The target is a protein-tyrosine phosphatase from Propionispira.

Target sequence: MRKVLFVCTGNTCRSPMAAVVLQDKVKAECLTNEIYVSSAGLAAVPGSPAADNACAAVASLGLSLGSHKATALSMNMIEAADLVFTMTRQHRDAILRALPTAGRKVFTLTEYVEAAEEEITDPYGGDLSSYHNCLLLLKKNIDKAWPMIRALV

Starting minibinder sequence: MSEEEFAEKVFRILDLLERAVERSSSEAAKEYFEDQYEFYRALAGLQDEEFARAFAQFVRALLEMLERSGDVDRELLERAEEALEEFLQ

Folding the sequences together gives this model.
Amino acid sequence: MRKVLFVCTGNTCRSPMAAVVLQDKVKAECLTNEIYVSSAGLAAVPGSPAADNACAAVASLGLSLGSHKATALSMNMIEAADLVFTMTRQHRDAILRALPTAGRKVFTLTEYVEAAEEEITDPYGGDLSSYHNCLLLLKKNIDKAWPMIRALV
Amino acid sequence: MSEEEFAEKVFRILDLLERAVERSSSEAAKEYFEDQYEFYRALAGLQDEEFARAFAQFVRALLEMLERSGDVDRELLERAEEALEEFLQ
Repeated sequence: MRKVLFVCTGNTCRSPMAAVVLQDKVKAECLTNEIYVSSAGLAAVPGSPAADNACAAVASLGLSLGSHKATALSMNMIEAADLVFTMTRQHRDAILRALPTAGRKVFTLTEYVEAAEEEITDPYGGDLSSYHNCLLLLKKNIDKAWPMIRALV
Repeated sequence: MSEEEFAEKVFRILDLLERAVERSSSEAAKEYFEDQYEFYRALAGLQDEEFARAFAQFVRALLEMLERSGDVDRELLERAEEALEEFLQ
């Protein structure tokens, strides 16, 4: 079982949306017994639902965040993960300062696909269009990452 | 506010929370603080709105856990709440 972990700040928008996008690919290729996808937040309030606009955005792709409950990132989650994707360099750097030995498996999503000058910025405070654009950017980068993720199994 | 002043406020709040958690019987609050402390300490010099918002939510969540425990040092909670209000200005 390969474990892929997405990390953002609150675990109510970017990382949950990324997780359901990747989970959809895992399901479509019948790899649910091979790849485990999860998400967490550096500063999550445990149990918080996904943002309303994040739920609406993923619904446009036929996906659901209705059962999502925010999880606070822990050292154990980082250690157990085979691959950790962050939304920004600041997220990555915070993880690596806290657990320097994780450097081989922690990347921003965009640097993993050789688009390191880009980041997945927080749509907070924006309208549904902002969340939908964030989702499309996540999907674009996850689509590019998929062959490498699949090759882990 | 300068990056040094911002970091000092974060460290002050973390110190107050650590002292409050140490005096509490709430294992949930202790575990939550311990899990998050290194991340917030590592980010303390980062002066931006996303971090400030996230840190405030963490502090509020921890203070609520401590208040519900019933054996909390109320003076430390009040000082932490005051420090958070100053941080958010």

All structures and outcomes here are computed rather than measured, so real binding may differ.

## Mutant 1

Problem: In which direction do the binder mutations Leu43 to Phe and Glu50 to Gln shift affinity?

Solution: Downward; predicted affinity drops. These positions lie in helices 2 and 3, but neither design docks reliably, so contacts offer no explanation. The start remains the running best.

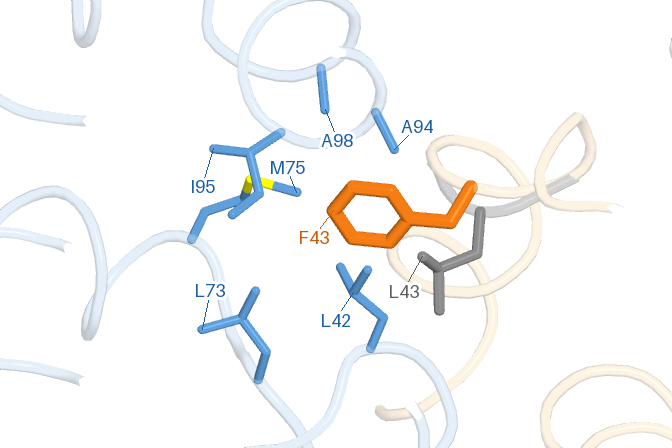
Leu43 to Phe, with the old binder overlaid on the new pose: old side chain gray, new orange, and target residues including Leu42, Leu73 and Met75 blue. The close-ups each come from a single predicted structure, whose polar contacts are dashed; the text follows the consensus of the predictions, so the two can differ.

## Mutant 2

Problem: Is Glu38 to Leu with Leu43 to His, both in binder helix 2, a gain or a loss?

Solution: A predicted loss. The binder still has no dependable placement, and neither mutation can be blamed alone. We discard both.

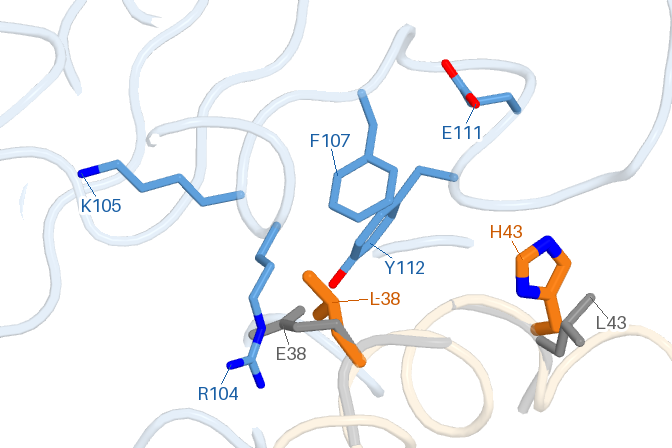
Glu38 to Leu and Leu43 to His, overlaid on the new pose near target Arg104, Phe107 and Tyr112.

## Mutant 3

Problem: Is Ala42 to Ser, in binder helix 2, deleterious to binding?

Solution: Yes, it is predicted to be deleterious. Serine adds a hydroxyl, but with docking uncertain we cannot say what it meets. Ala42 stays.

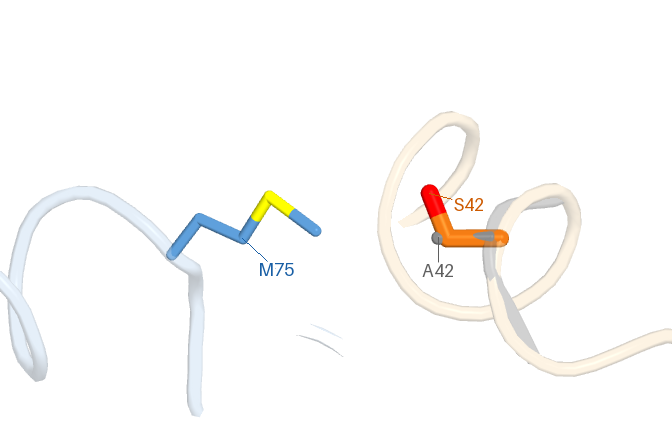
Ala42 to Ser, overlaid on the new pose near target Met75.

## Mutant 4

Problem: Should Tyr32 to Trp with Ala54 to Arg, in binder helices 2 and 3, enhance or reduce affinity?

Solution: The pair is expected to reduce it. Both side chains grow, yet no convincing binding mode emerges. We keep the start.

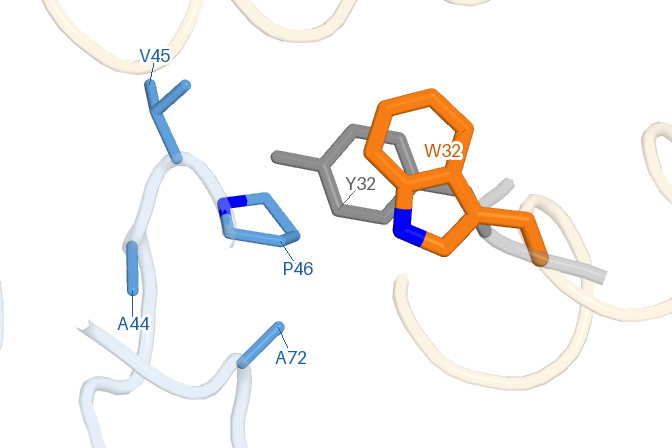
Tyr32 to Trp beside target Ala44, Val45, Pro46 and Ala72.

## Mutant 5

Problem: Would Lys9 to Arg, in binder helix 1, be preferred over the running best?

Solution: Yes, it is predicted to bind far better, and we carry it forward. The binder now docks credibly, although Arg9 makes no lasting contact with the target. The charge is unchanged, so the benefit may come indirectly, through the binder's own fold.

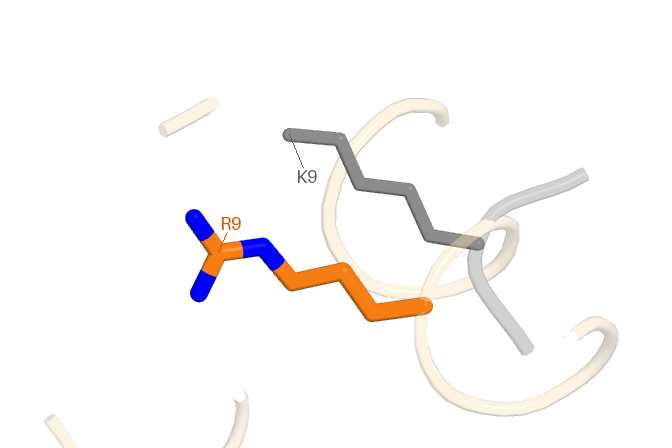
Lys9 to Arg, with no target residue near enough to draw.

## Mutant 6

Problem: Which way does Ala20 to Leu, also in binder helix 1, move affinity?

Solution: Upward; predicted affinity rises sharply, and Leu20 joins Arg9 in the running best. Neither alanine nor leucine steadily touches the target here. The larger hydrophobic side chain might firm up the helical bundle, but the contacts cannot tell us.

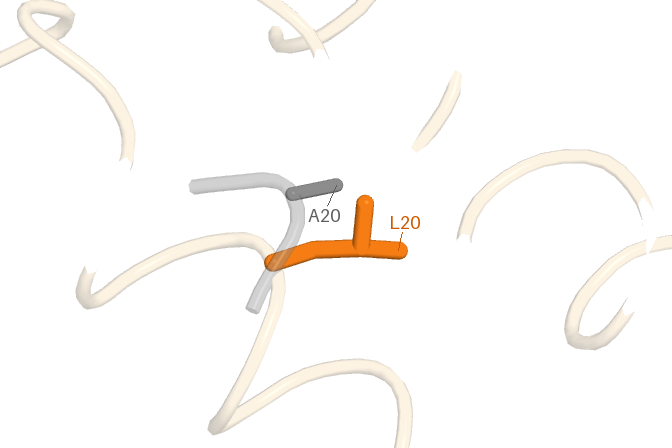
Ala20 to Leu, with no target residue close enough to show.

## Mutant 7

Problem: Would you call Phe39 to Trp, in binder helix 2, a gain or a loss?

Solution: A large predicted loss, so we keep Phe39. Phenylalanine rests on a hydrophobic patch of target Leu42, Leu73, Met75, Ile95 and Ala98. Tryptophan retains these partners, reaches target Ile78 and hydrogen-bonds to the Leu73 backbone. These richer contacts do not explain the loss.

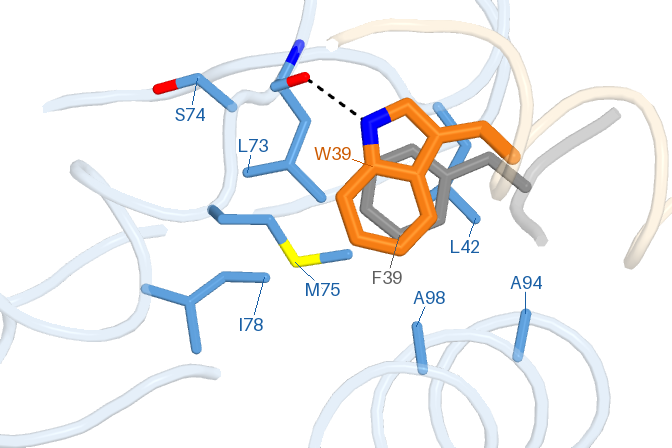
Phe39 to Trp among target Leu42, Leu73, Met75, Ile78 and Ala98.

## Mutant 8

Problem: Does Asp35 to Leu with Phe39 to Met, in binder helix 2, harm binding?

Solution: Yes, the predicted harm is severe, and we reject both. Asp35 lay against target Ser74 and hydrogen-bonded to the Met75 backbone, while Phe39 covered the hydrophobic patch. The mutant no longer docks reliably; losing the carboxylate, the ring or both could be responsible.

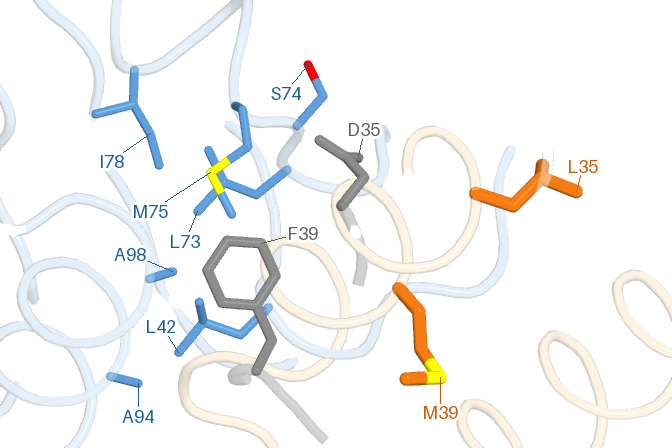
Asp35 to Leu and Phe39 to Met, overlaid on the earlier pose near target Leu73, Ser74 and Met75.

## Mutant 9

Problem: Is Gln57 to Gly, in binder helix 3, affinity-enhancing or affinity-reducing?

Solution: It is expected to be strongly reducing, so Gln57 stays. Glutamine only grazes target Val45 and Pro46, yet with glycine the binder's placement becomes uncertain. Glycine's flexibility may destabilize the helix.

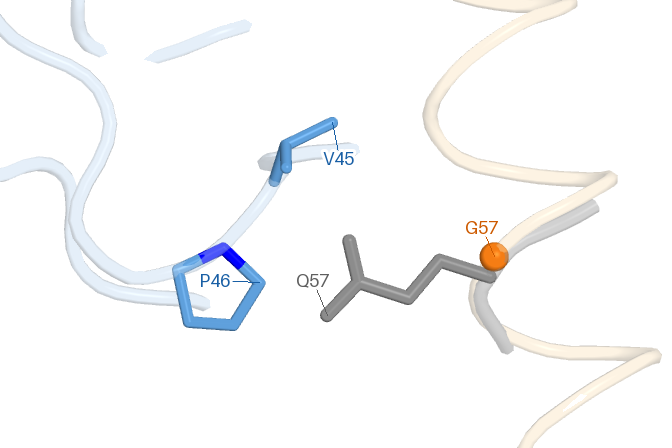
Gln57 to Gly beside target Val45 and Pro46.

## Mutant 10

Problem: Would you choose Tyr40 to Val, in binder helix 2, over the running best?

Solution: No, the running best is predicted to bind better and stays. Tyrosine sits against target Ala43, whereas the shorter valine only brushes Leu42 and Ala43. The binder shifts, bringing its Tyr32 onto target Ala44, Pro46 and Ala72. That apparently fails to repay lost hydrogen bonds to target Met75 and Gln90 and lost packing between binder Glu38 and target Ala98.

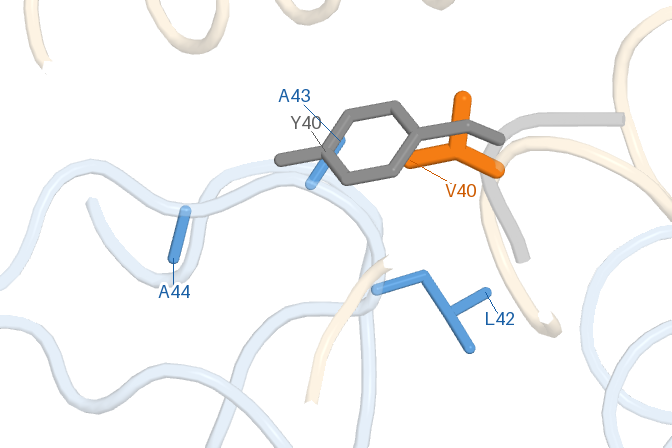
Tyr40 to Val beside target Leu42, Ala43 and Ala44.

## Mutant 11

Problem: In which direction does Glu38 to Pro with Phe39 to Trp, in binder helix 2, shift affinity?

Solution: Upward; predicted affinity rises, and both enter the running best. Glu38 lay against target Arg97 and Ala98, while the nonpolar Pro38 meets Met75 and Ala98. Trp39 again adds target Ile78 and the Leu73 backbone bond, although the binder's Ala42 backbone loses its bond to target Gln90. Since tryptophan alone fared badly, proline may adjust the helix to accommodate it.

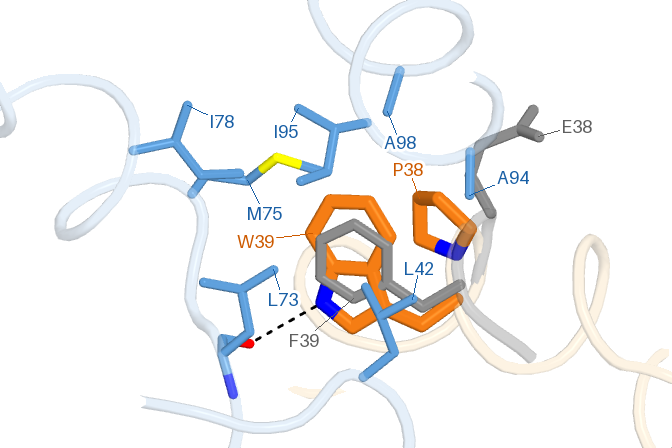
Glu38 to Pro and Phe39 to Trp among target Leu73, Met75, Ile78 and Ala98.

## Mutant 12

Problem: With Pro38 in place, is the binder reversion Trp39 to Phe a gain or a loss?

Solution: A large predicted loss, so Trp39 stays. Phenylalanine still covers most of the patch, but loses target Ile95 and has no ring NH to offer the Leu73 backbone. The preferred ring thus appears to depend on its neighbour: phenylalanine beside Glu38, tryptophan beside Pro38.

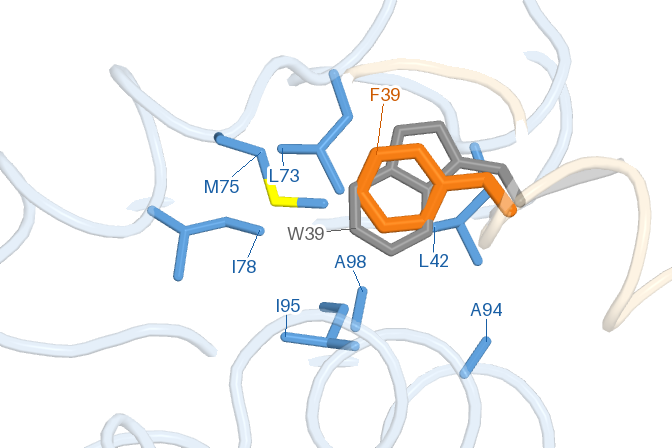
Trp39 to Phe among target Leu42, Leu73, Met75 and Ile95.

## Mutant 13

Problem: Is Ala54 to Ile, in binder helix 3, deleterious to binding?

Solution: Yes, strongly so in the prediction, and we keep Ala54. Its methyl group fits against target Ala43 and Ala44, whereas the isoleucine mutant finds no reliable placement. A branched side chain probably crowds this close approach.

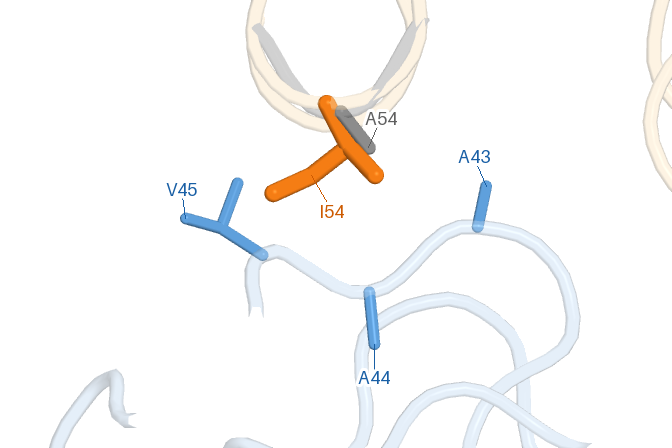
Ala54 to Ile, overlaid on the earlier pose near target Ala43, Ala44 and Val45.

## Mutant 14

Problem: Should Trp39 to Leu with Arg53 to Phe, in binder helices 2 and 3, enhance or reduce affinity?

Solution: A large reduction is expected, and we keep neither. Leu39 reaches only target Leu73, Ser74 and Met75, without the backbone bond. Arg53 skimmed target Val45 and Tyr124, while Phe53 settles on Val45. New contacts elsewhere, with target Thr9, Ala94 and Arg97, do not rescue the mutant. An underfilled hydrophobic patch is a plausible cause, but neither mutation is tested alone.

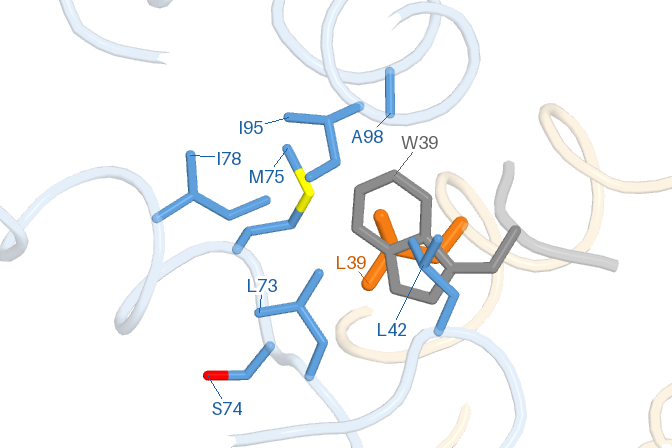
Trp39 to Leu among target Leu42, Leu73, Ser74, Met75 and Ile78.

## Mutant 15

Problem: Would Asp35 to Leu alone, in binder helix 2, be preferred over the running best?

Solution: No, the running best is predicted to bind far better, so Asp35 stays. Leucine still touches target Ser74, but its side chain cannot hydrogen-bond to the Met75 backbone. The binder shifts, gaining contacts with target Ala43, Pro46 and Arg97, while its Gln36 loses a bond to target Leu73 and its Pro38 and Leu43 leave target Ala98 and Leu42, respectively. Aspartate probably holds the helix in register.

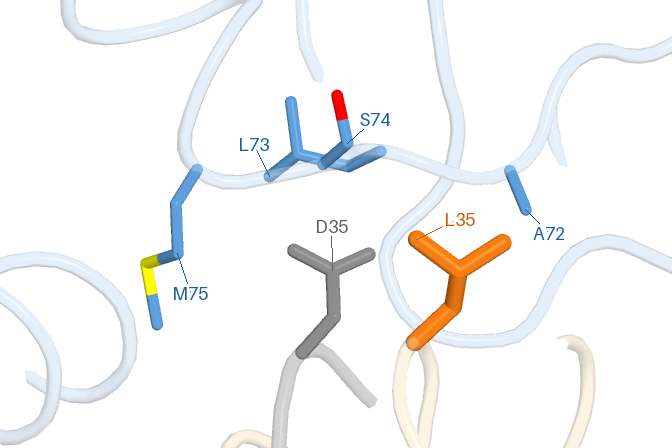
Asp35 to Leu beside target Ala72, Leu73, Ser74 and Met75.

## What this target wants

The overall best is mutant 11, which carries Lys9 to Arg, Ala20 to Leu, Glu38 to Pro and Phe39 to Trp. Its interface is confidently modelled, and it is predicted to bind far better than the start.

Final sequence: MSEEEFAERVFRILDLLERLVERSSSEAAKEYFEDQYPWYRALAGLQDEEFARAFAQFVRALLEMLERSGDVDRELLERAEEALEEFLQ

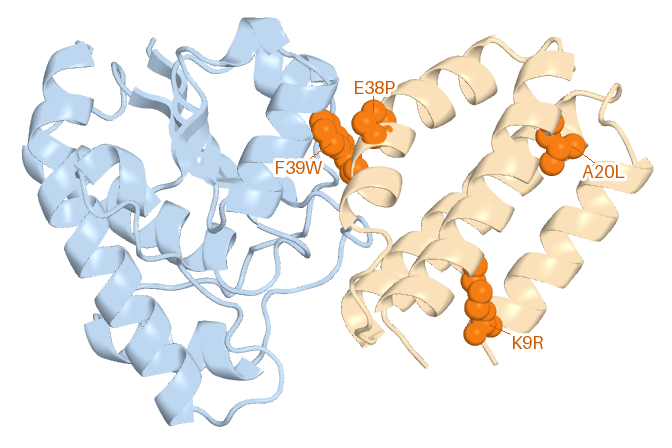
The final complex, with the target pale blue, the binder pale orange and side chains that differ from the start as orange spheres.

The predictions favor a large aromatic at binder position 39, best as tryptophan paired with Pro38, covering target Leu42, Leu73, Met75, Ile78, Ile95 and Ala98. Beside it they favor hydrogen-bonding side chains: binder Asp35 for the target's Met75 backbone, and Gln36 along with Trp39 for its Leu73 backbone. Against the target loop around Ala43, they prefer a bulky Tyr40 and a small Ala54.

Binder Ala42, Leu43 and Phe51 add nonpolar packing, and Glu50 hydrogen-bonds to target Thr12. Binder Asp48 and Glu50 lie near the like-charged target Asp122, a possible repulsion that no mutant tests in isolation. Away from the interface, the binder's Arg9 and Leu20 each bring a large predicted gain.

The predictions argue against leucine at binder position 35, a shorter side chain at 40, bulk at 54, glycine at 57, and choosing residue 39 without regard to residue 38.